The target was a DUF4926 domain-containing protein from Flavobacteriaceae.

Target sequence: MFKLYDVVKSKKEISEDIPIDTTGTVVMVYDEFTPIAYEVEFVNNEMETINVVTVEEEDIRSDSSDL

Starting minibinder sequence: NNKSPVVLGKISEYKSVLAEMKQTLKENPDSSEASQLDFKIRIAESLISKLENVDDADVEAVEKLKAKLDFIAVLFEKIKRMVAEEKRQ

Computed backbone of the complex, before any changes:
């Protein structure tokens, strides 16, 4: 389970401009859902916001790895 | 159980946003944003239902649900601009 402001990576291509391993930050958690859903703010290599995308837990992985 | 007038007003407001989200999806089924809009619609429906059923005395639960729905409304405004830009091209 991810928490607000966790840094994550996409595990797959989310959209044309959000390929696999794109960095994002959790900006909302919908723990009312099974599986849990999130809003993730994905950024490009210039740290500019690409989009805020609704994803499920399986679509992302931790970038801070050793939790 | 009677909910507070403030919470009832917010529920009405969120239902109006949800209806607009559904209409936008219906009008733009081929938009690159369509699947994301559909997902946010389903989330908003669930959150509104929970807000209808929560005890208004549980201020933290009410405020958490309102914050999530307010955030979806902000994201929907961005989606509307993205959909409009697609149609111009």
């Amino acid at each position: 389970m991810f928490k607000l402001y966790d840094v994550v990576k996409s595990k797959k291509e989310i959209s044309e401009d959000i390929p696999i391993d794109t960095t994002g930050t959790v900006v909302m958690v919908y723990d009312e859902f099974t599986p849990i859903a999130y809003e993730v703010e994905f950024v490009n290599n210039e740290m500019e916001t690409i989009n805020v995308v609704t994803v499920e837990e399986e679509d992302i992985r931790s970038d801070s790895s050793d939790l | 159980n009677n909910k507070s007038p403030v919470v009832l007003g917010k529920i009405s407001e969120y239902k109006s946003v949800l209806a607009e989200m559904k209409q936008t999806l219906k009008e733009n089924p081929d938009s690159s944003e369509a699947s994301q809009l559909d997902f946010k619609i389903r989330i908003a429906e669930s959150l509104i239902s929970k807000l209808e059923n929560v005890d208004d005395a549980d201020v933290e639960a009410v405020e958490k649900l309102k914050a999530k729905l307010d955030f979806i409304a902000v994201l929907f405004e961005k989606i509307k601009r993205m959909v409009a830009e697609e149609k111009r091209q």

All structures and outcomes were computed rather than measured, so every effect on binding is a prediction.

## Trial 1: position 33

With glutamine in place of Glu33 on helix 2, the binder ranked higher. The glutamate had only grazed the target's Asn51, whereas the amide formed a hydrogen bond with it, a plausible source of the gain. This variant became the template, the design on which further edits were made.

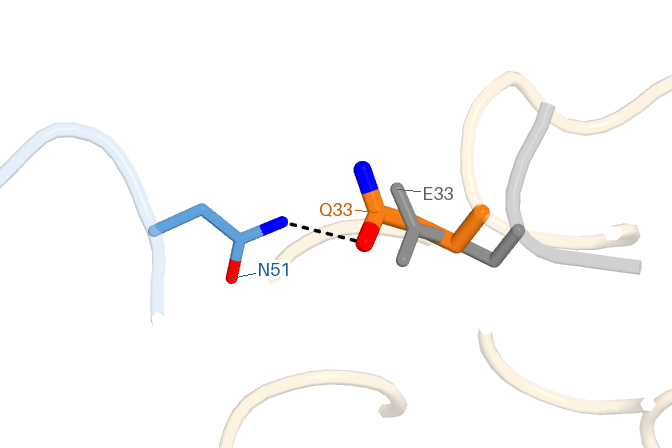
Glutamine (orange) in place of Glu33 (gray), with the target's Asn51 (blue). These views use one predicted model apiece and draw its polar contacts as dashes; some don't hold up in repeat predictions, and the text doesn't count them.

## Trial 2: positions 39 and 43

Asparagine in place of Phe39 and phenylalanine in place of Ile43, both on helix 2, ranked lower and were discarded. Phe39 had lain against the target's Thr54, Val55 and Glu56; asparagine reached only Thr54. Phe43 kept the target's Tyr30 and Phe33 and added Ala37 and Thr54. The loss at position 39 may have outweighed this, though neither edit was tested alone.

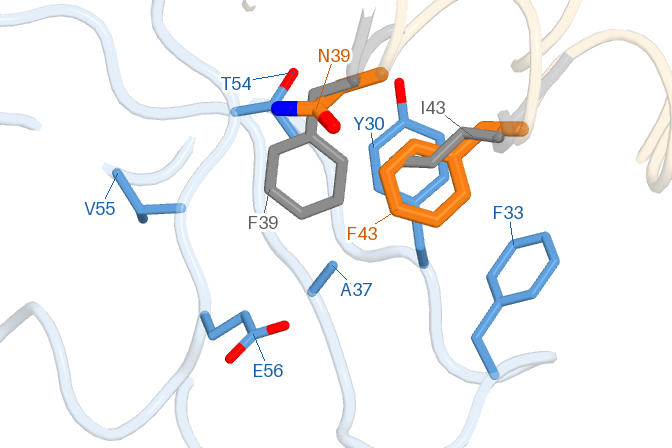
Asparagine in place of Phe39 and phenylalanine in place of Ile43, with target residues including Tyr30, Phe33 and Thr54.

## Trial 3: positions 24 and 49

Histidine in place of Thr24 on helix 1, with glutamate in place of Ser49 on helix 2, ranked better. Neither position touched the target consistently before or after, so contacts did not explain the gain. Both edits entered the template.

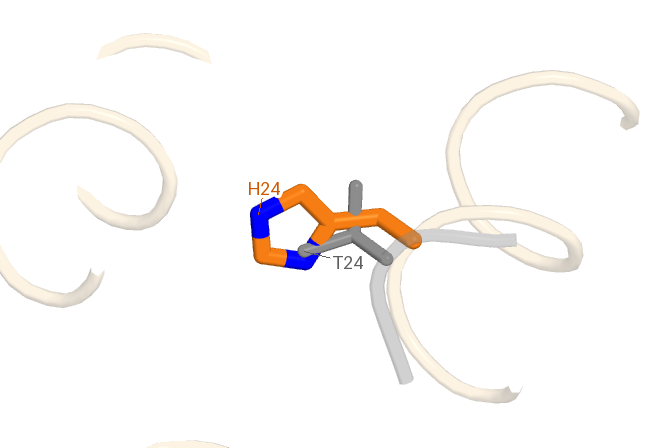
Histidine in place of Thr24, with no target residue near enough to draw.

## Trial 4: positions 39 and 40

Lysine in place of Phe39 and proline in place of Lys40 ranked far below the template. Lys40 had formed a salt bridge with the target's Glu39 and a hydrogen bond with its Thr54; proline merely rested against Thr54, while Lys39 lost the target's Val55. Proline may also have distorted helix 2, since the binder's Gln36 lost its hydrogen bond to the target backbone.

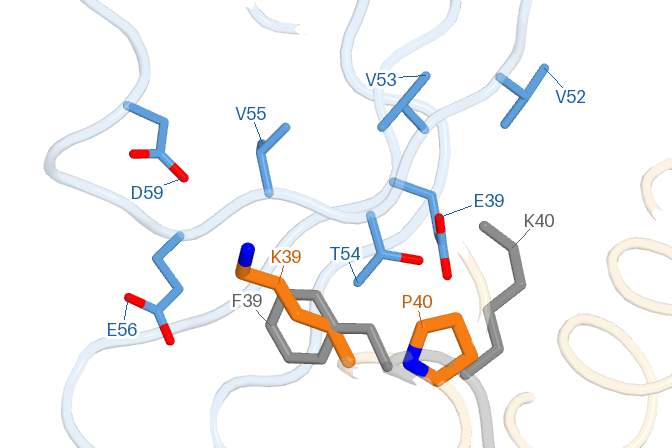
Lysine in place of Phe39 and proline in place of Lys40, with target residues including Glu39, Thr54 and Val55.

## Trial 5: positions 40 and 47

A variant with histidine in place of Lys40 and aspartate in place of Leu47 ranked far worse. It could not be placed reliably on the target. Histidine, shorter and mostly neutral, probably could not sustain the salt bridge, and aspartate put a negative charge where leucine had met the target's Tyr30 and acidic Glu32.

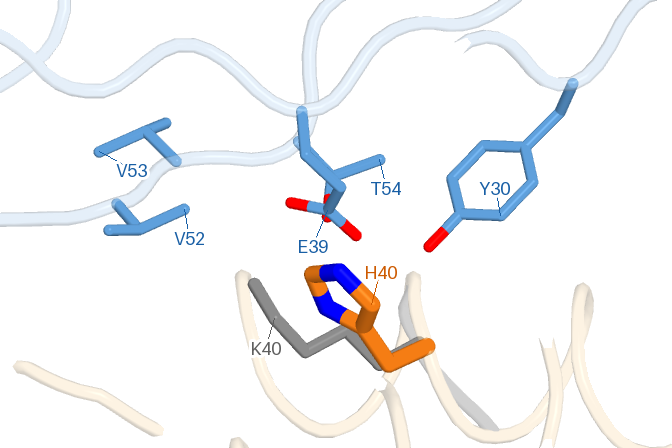
Histidine in place of Lys40, superimposed on the template's pose, with target residues including Glu39 and Thr54.

## Trial 6: position 75

Phenylalanine in place of Leu75 on helix 3 ranked much lower. Leucine had fitted against the target's Glu39 and Val52, but the ring kept only Val52, and the binder's Gln33 and Met82 both lost the target's Asn51. The extra bulk may have shifted the surrounding interface.

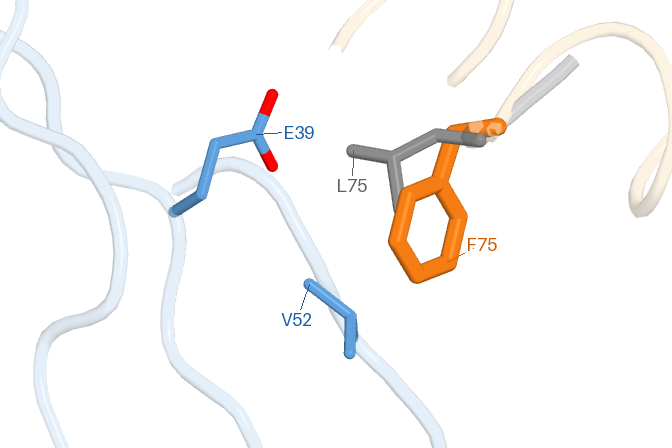
Phenylalanine in place of Leu75, with the target's Glu39 and Val52.

## Trial 7: positions 19 and 39

Glutamate in place of Ala19 and methionine in place of Phe39 left the rank essentially unchanged and were not adopted. Position 19, on helix 1, made no lasting target contact in either form. Methionine retained the target's Thr54 but gave up Val55 and Glu56, a loss that was either cheap or offset by the other edit.

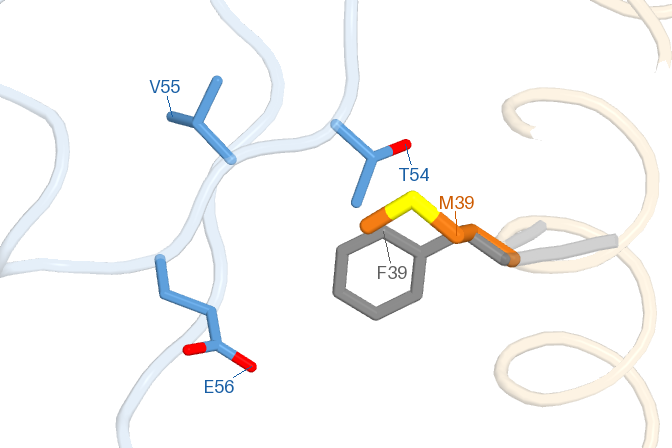
Methionine in place of Phe39, with the target's Thr54, Val55 and Glu56.

## Trial 8: position 75

With tyrosine in place of Leu75, the design ranked far worse. Tyrosine gained hydrogen bonds to the target's Asn51 and Val52 backbone but lost its Glu39, and the binder's Gln33 and Met82 again parted from Asn51. Both aromatic variants thus suggested a space better shaped for leucine.

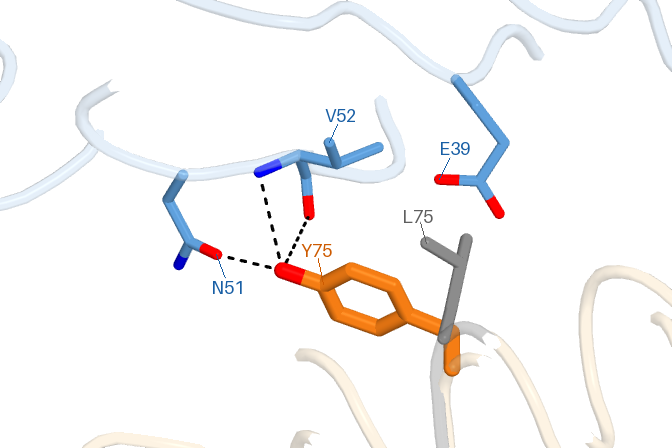
Tyrosine in place of Leu75, with the target's Glu39, Asn51 and Val52.

## Trial 9: positions 43 and 75

Tryptophan in place of Ile43, combined with lysine in place of Leu75, ranked far lower. No dependable bound arrangement emerged. Tryptophan may have crowded the target's Tyr30 and Phe33, or lysine may have buried a charge beside its Val52; the two effects could not be separated.

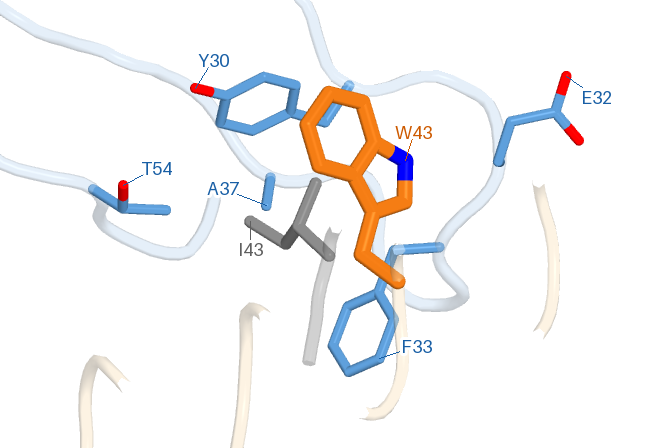
Tryptophan in place of Ile43, with target residues including Tyr30 and Phe33.

## Trial 10: position 46

Valine in place of Ser46 on helix 2 ranked higher and was carried into the template. Serine had touched only the target's Phe33, whereas valine also reached Glu32, probably giving this loop a better nonpolar surface to rest on. The binder's Phe39 and Leu65 also gained contacts with the target's Phe33 and Glu32, respectively.

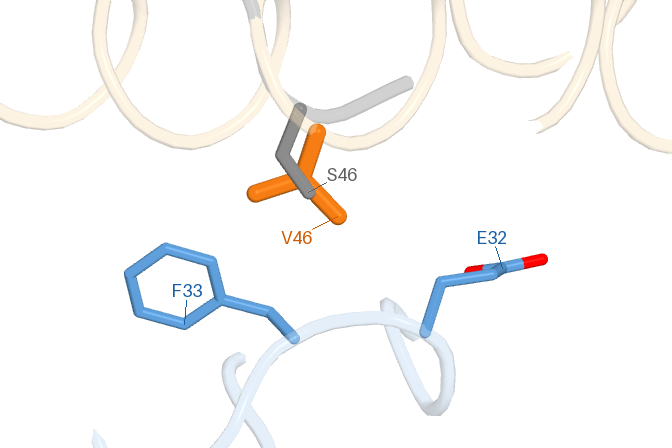
Valine in place of Ser46, with the target's Glu32 and Phe33.

## Trial 11: positions 39 and 47

Methionine in place of Phe39 and alanine in place of Leu47 ranked much worse than the new template. Methionine held only the target's Thr54, alanine fell short of its Tyr30 and Glu32, and the binder's Lys68 lost a hydrogen bond to the target's Val29 backbone. Methionine's earlier tolerance cast suspicion on alanine, although replacing Phe39 now also sacrificed contact with the target's Phe33.

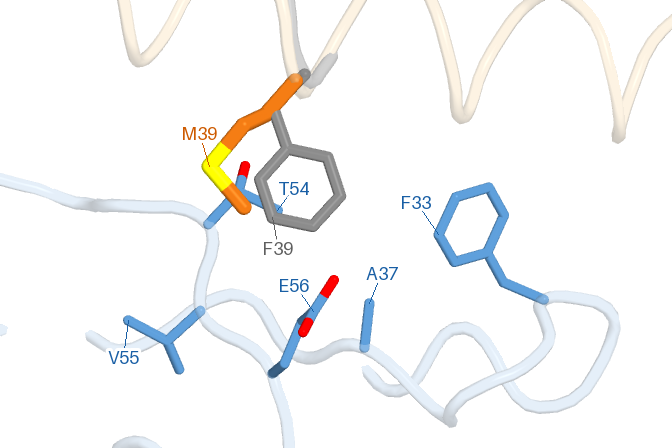
Methionine in place of Phe39, with target residues including Phe33, Thr54 and Glu56.

## Trial 12: positions 35 and 66

The design ranked lower with alanine in place of Ser35 on helix 2 and isoleucine in place of Lys66 on helix 3. Neither the old nor the new residues engaged the target steadily, leaving the decline unexplained by contacts.

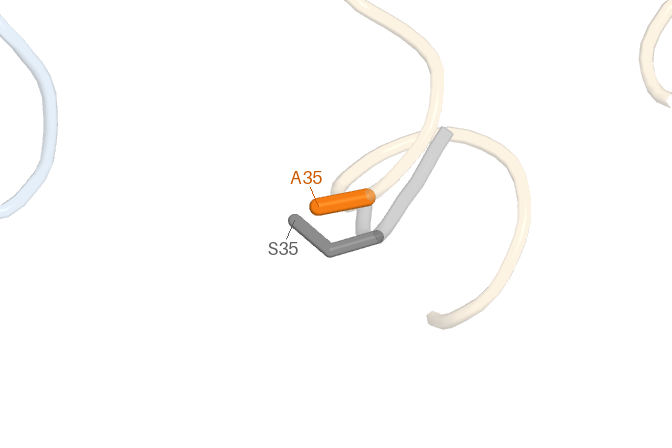
Alanine in place of Ser35, with no target residue close enough to show.

## Trial 13: positions 40 and 64

Tyrosine in place of Lys40 and arginine in place of Lys64 ranked far worse. The variant's position on the target was uncertain. Lys64, on helix 3, had only brushed the target's Asp31, and arginine preserved its charge, so losing the salt bridge from Lys40 to the target's Glu39 seemed the likelier cause.

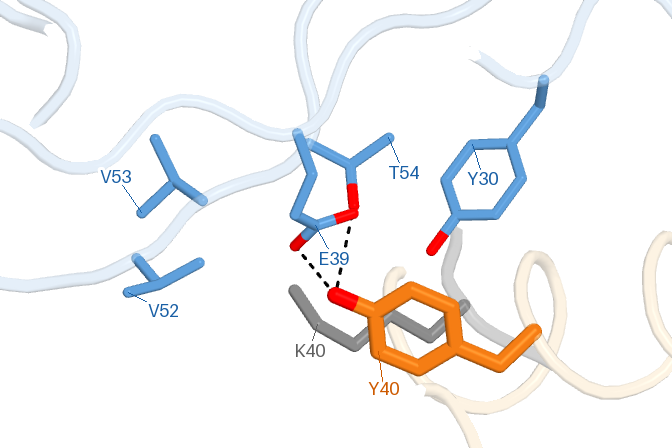
Tyrosine in place of Lys40, with target residues including Glu39 and Thr54.

## Trial 14: positions 36 and 72

Arginine in place of Gln36, together with proline in place of Ile72, ranked much lower. Modelling yielded no trustworthy complex. Gln36 had lain along the target's Val53 and Thr54, hydrogen bonding to the latter's backbone and side chain, while Ile72 had met its Tyr30. Arginine may have broken those bonds, and proline may have kinked helix 3.

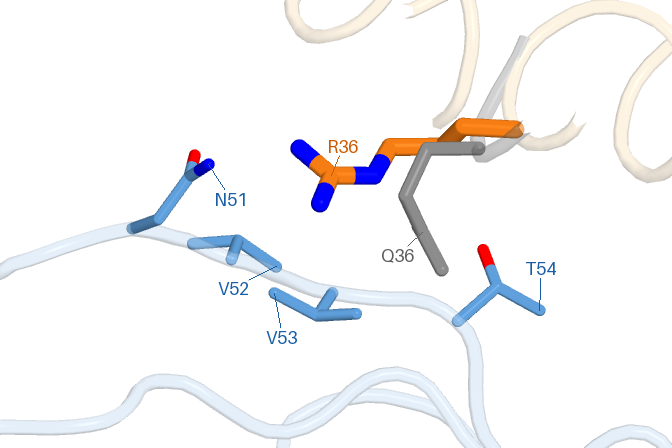
Arginine in place of Gln36, with the target's Asn51, Val52, Val53 and Thr54.

## Trial 15: position 65

Tyrosine in place of Leu65 on helix 3 ranked about level with the template, which was retained. Both side chains lay against the target's Glu32. The binder's Lys64 gained a salt bridge to that glutamate, and its Phe39 reached the target's Ala37, without evident benefit.

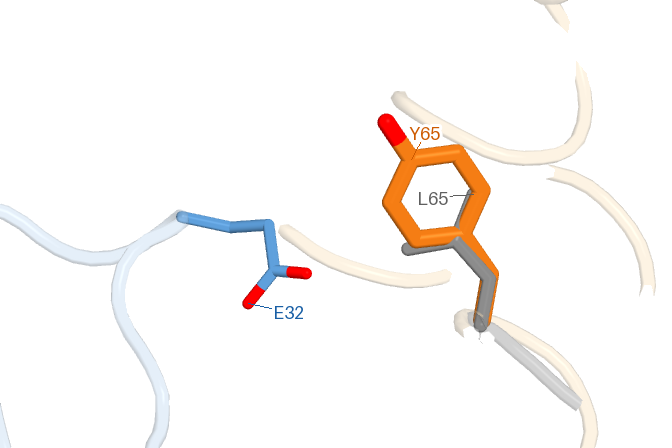
Tyrosine in place of Leu65, with the target's Glu32.

## Trial 16: position 47

Isoleucine in place of Leu47 ranked about the same and was not kept. It contacted the target's Tyr30 and Glu32 as leucine had, suggesting that nonpolar bulk mattered more here than the position of the branch.

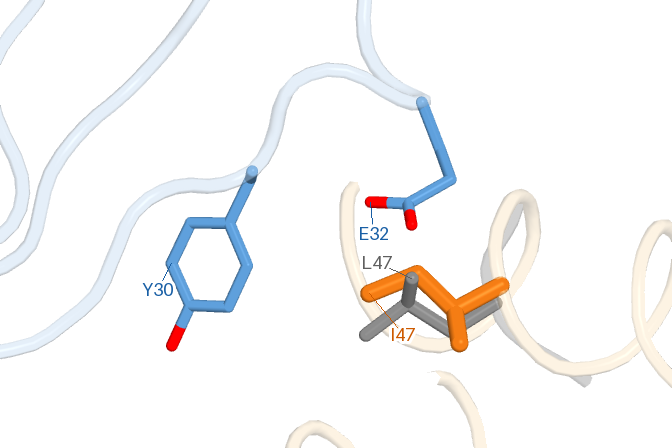
Isoleucine in place of Leu47, with the target's Tyr30 and Glu32.

## The resulting design

The best design was the template from trial 10, which ranked far higher than the start. It carried histidine in place of Thr24, glutamine in place of Glu33, valine in place of Ser46 and glutamate in place of Ser49.

Final sequence: NNKSPVVLGKISEYKSVLAEMKQHLKENPDSSQASQLDFKIRIAEVLIEKLENVDDADVEAVEKLKAKLDFIAVLFEKIKRMVAEEKRQ

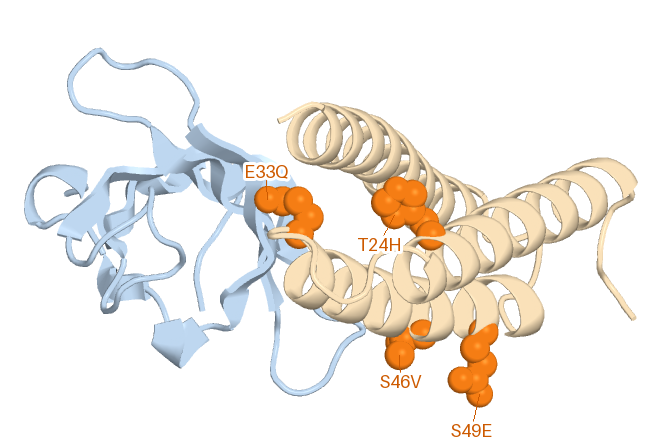
The final complex, with the target in pale blue, the binder in pale orange and the edited side chains as orange spheres.

The predictions favored a binder that met the target's strands with precisely placed polar groups on helix 2: Gln33 for the target's Asn51, Gln36 for its Thr54 and a positive Lys40 for its Glu39. Around the target's Tyr30, Glu32 and Phe33, they favored aliphatic side chains, namely Ile43, Val46 and leucine or isoleucine at position 47, with the binder's Phe39 spanning loop and strand. On helix 3, leucine at position 75 was strongly preferred to either aromatic tried. The binder's Lys68, paired with the target's Asp31 and Glu32, and its Phe71 and Ile72 also carried the modelled interface, though none was edited alone.

The changes to avoid, by these predictions, were aromatic rings at position 75 and, on the weaker evidence of paired edits, replacement of Lys40, large rings at position 43, a small or acidic residue at position 47, and proline in either contacting helix.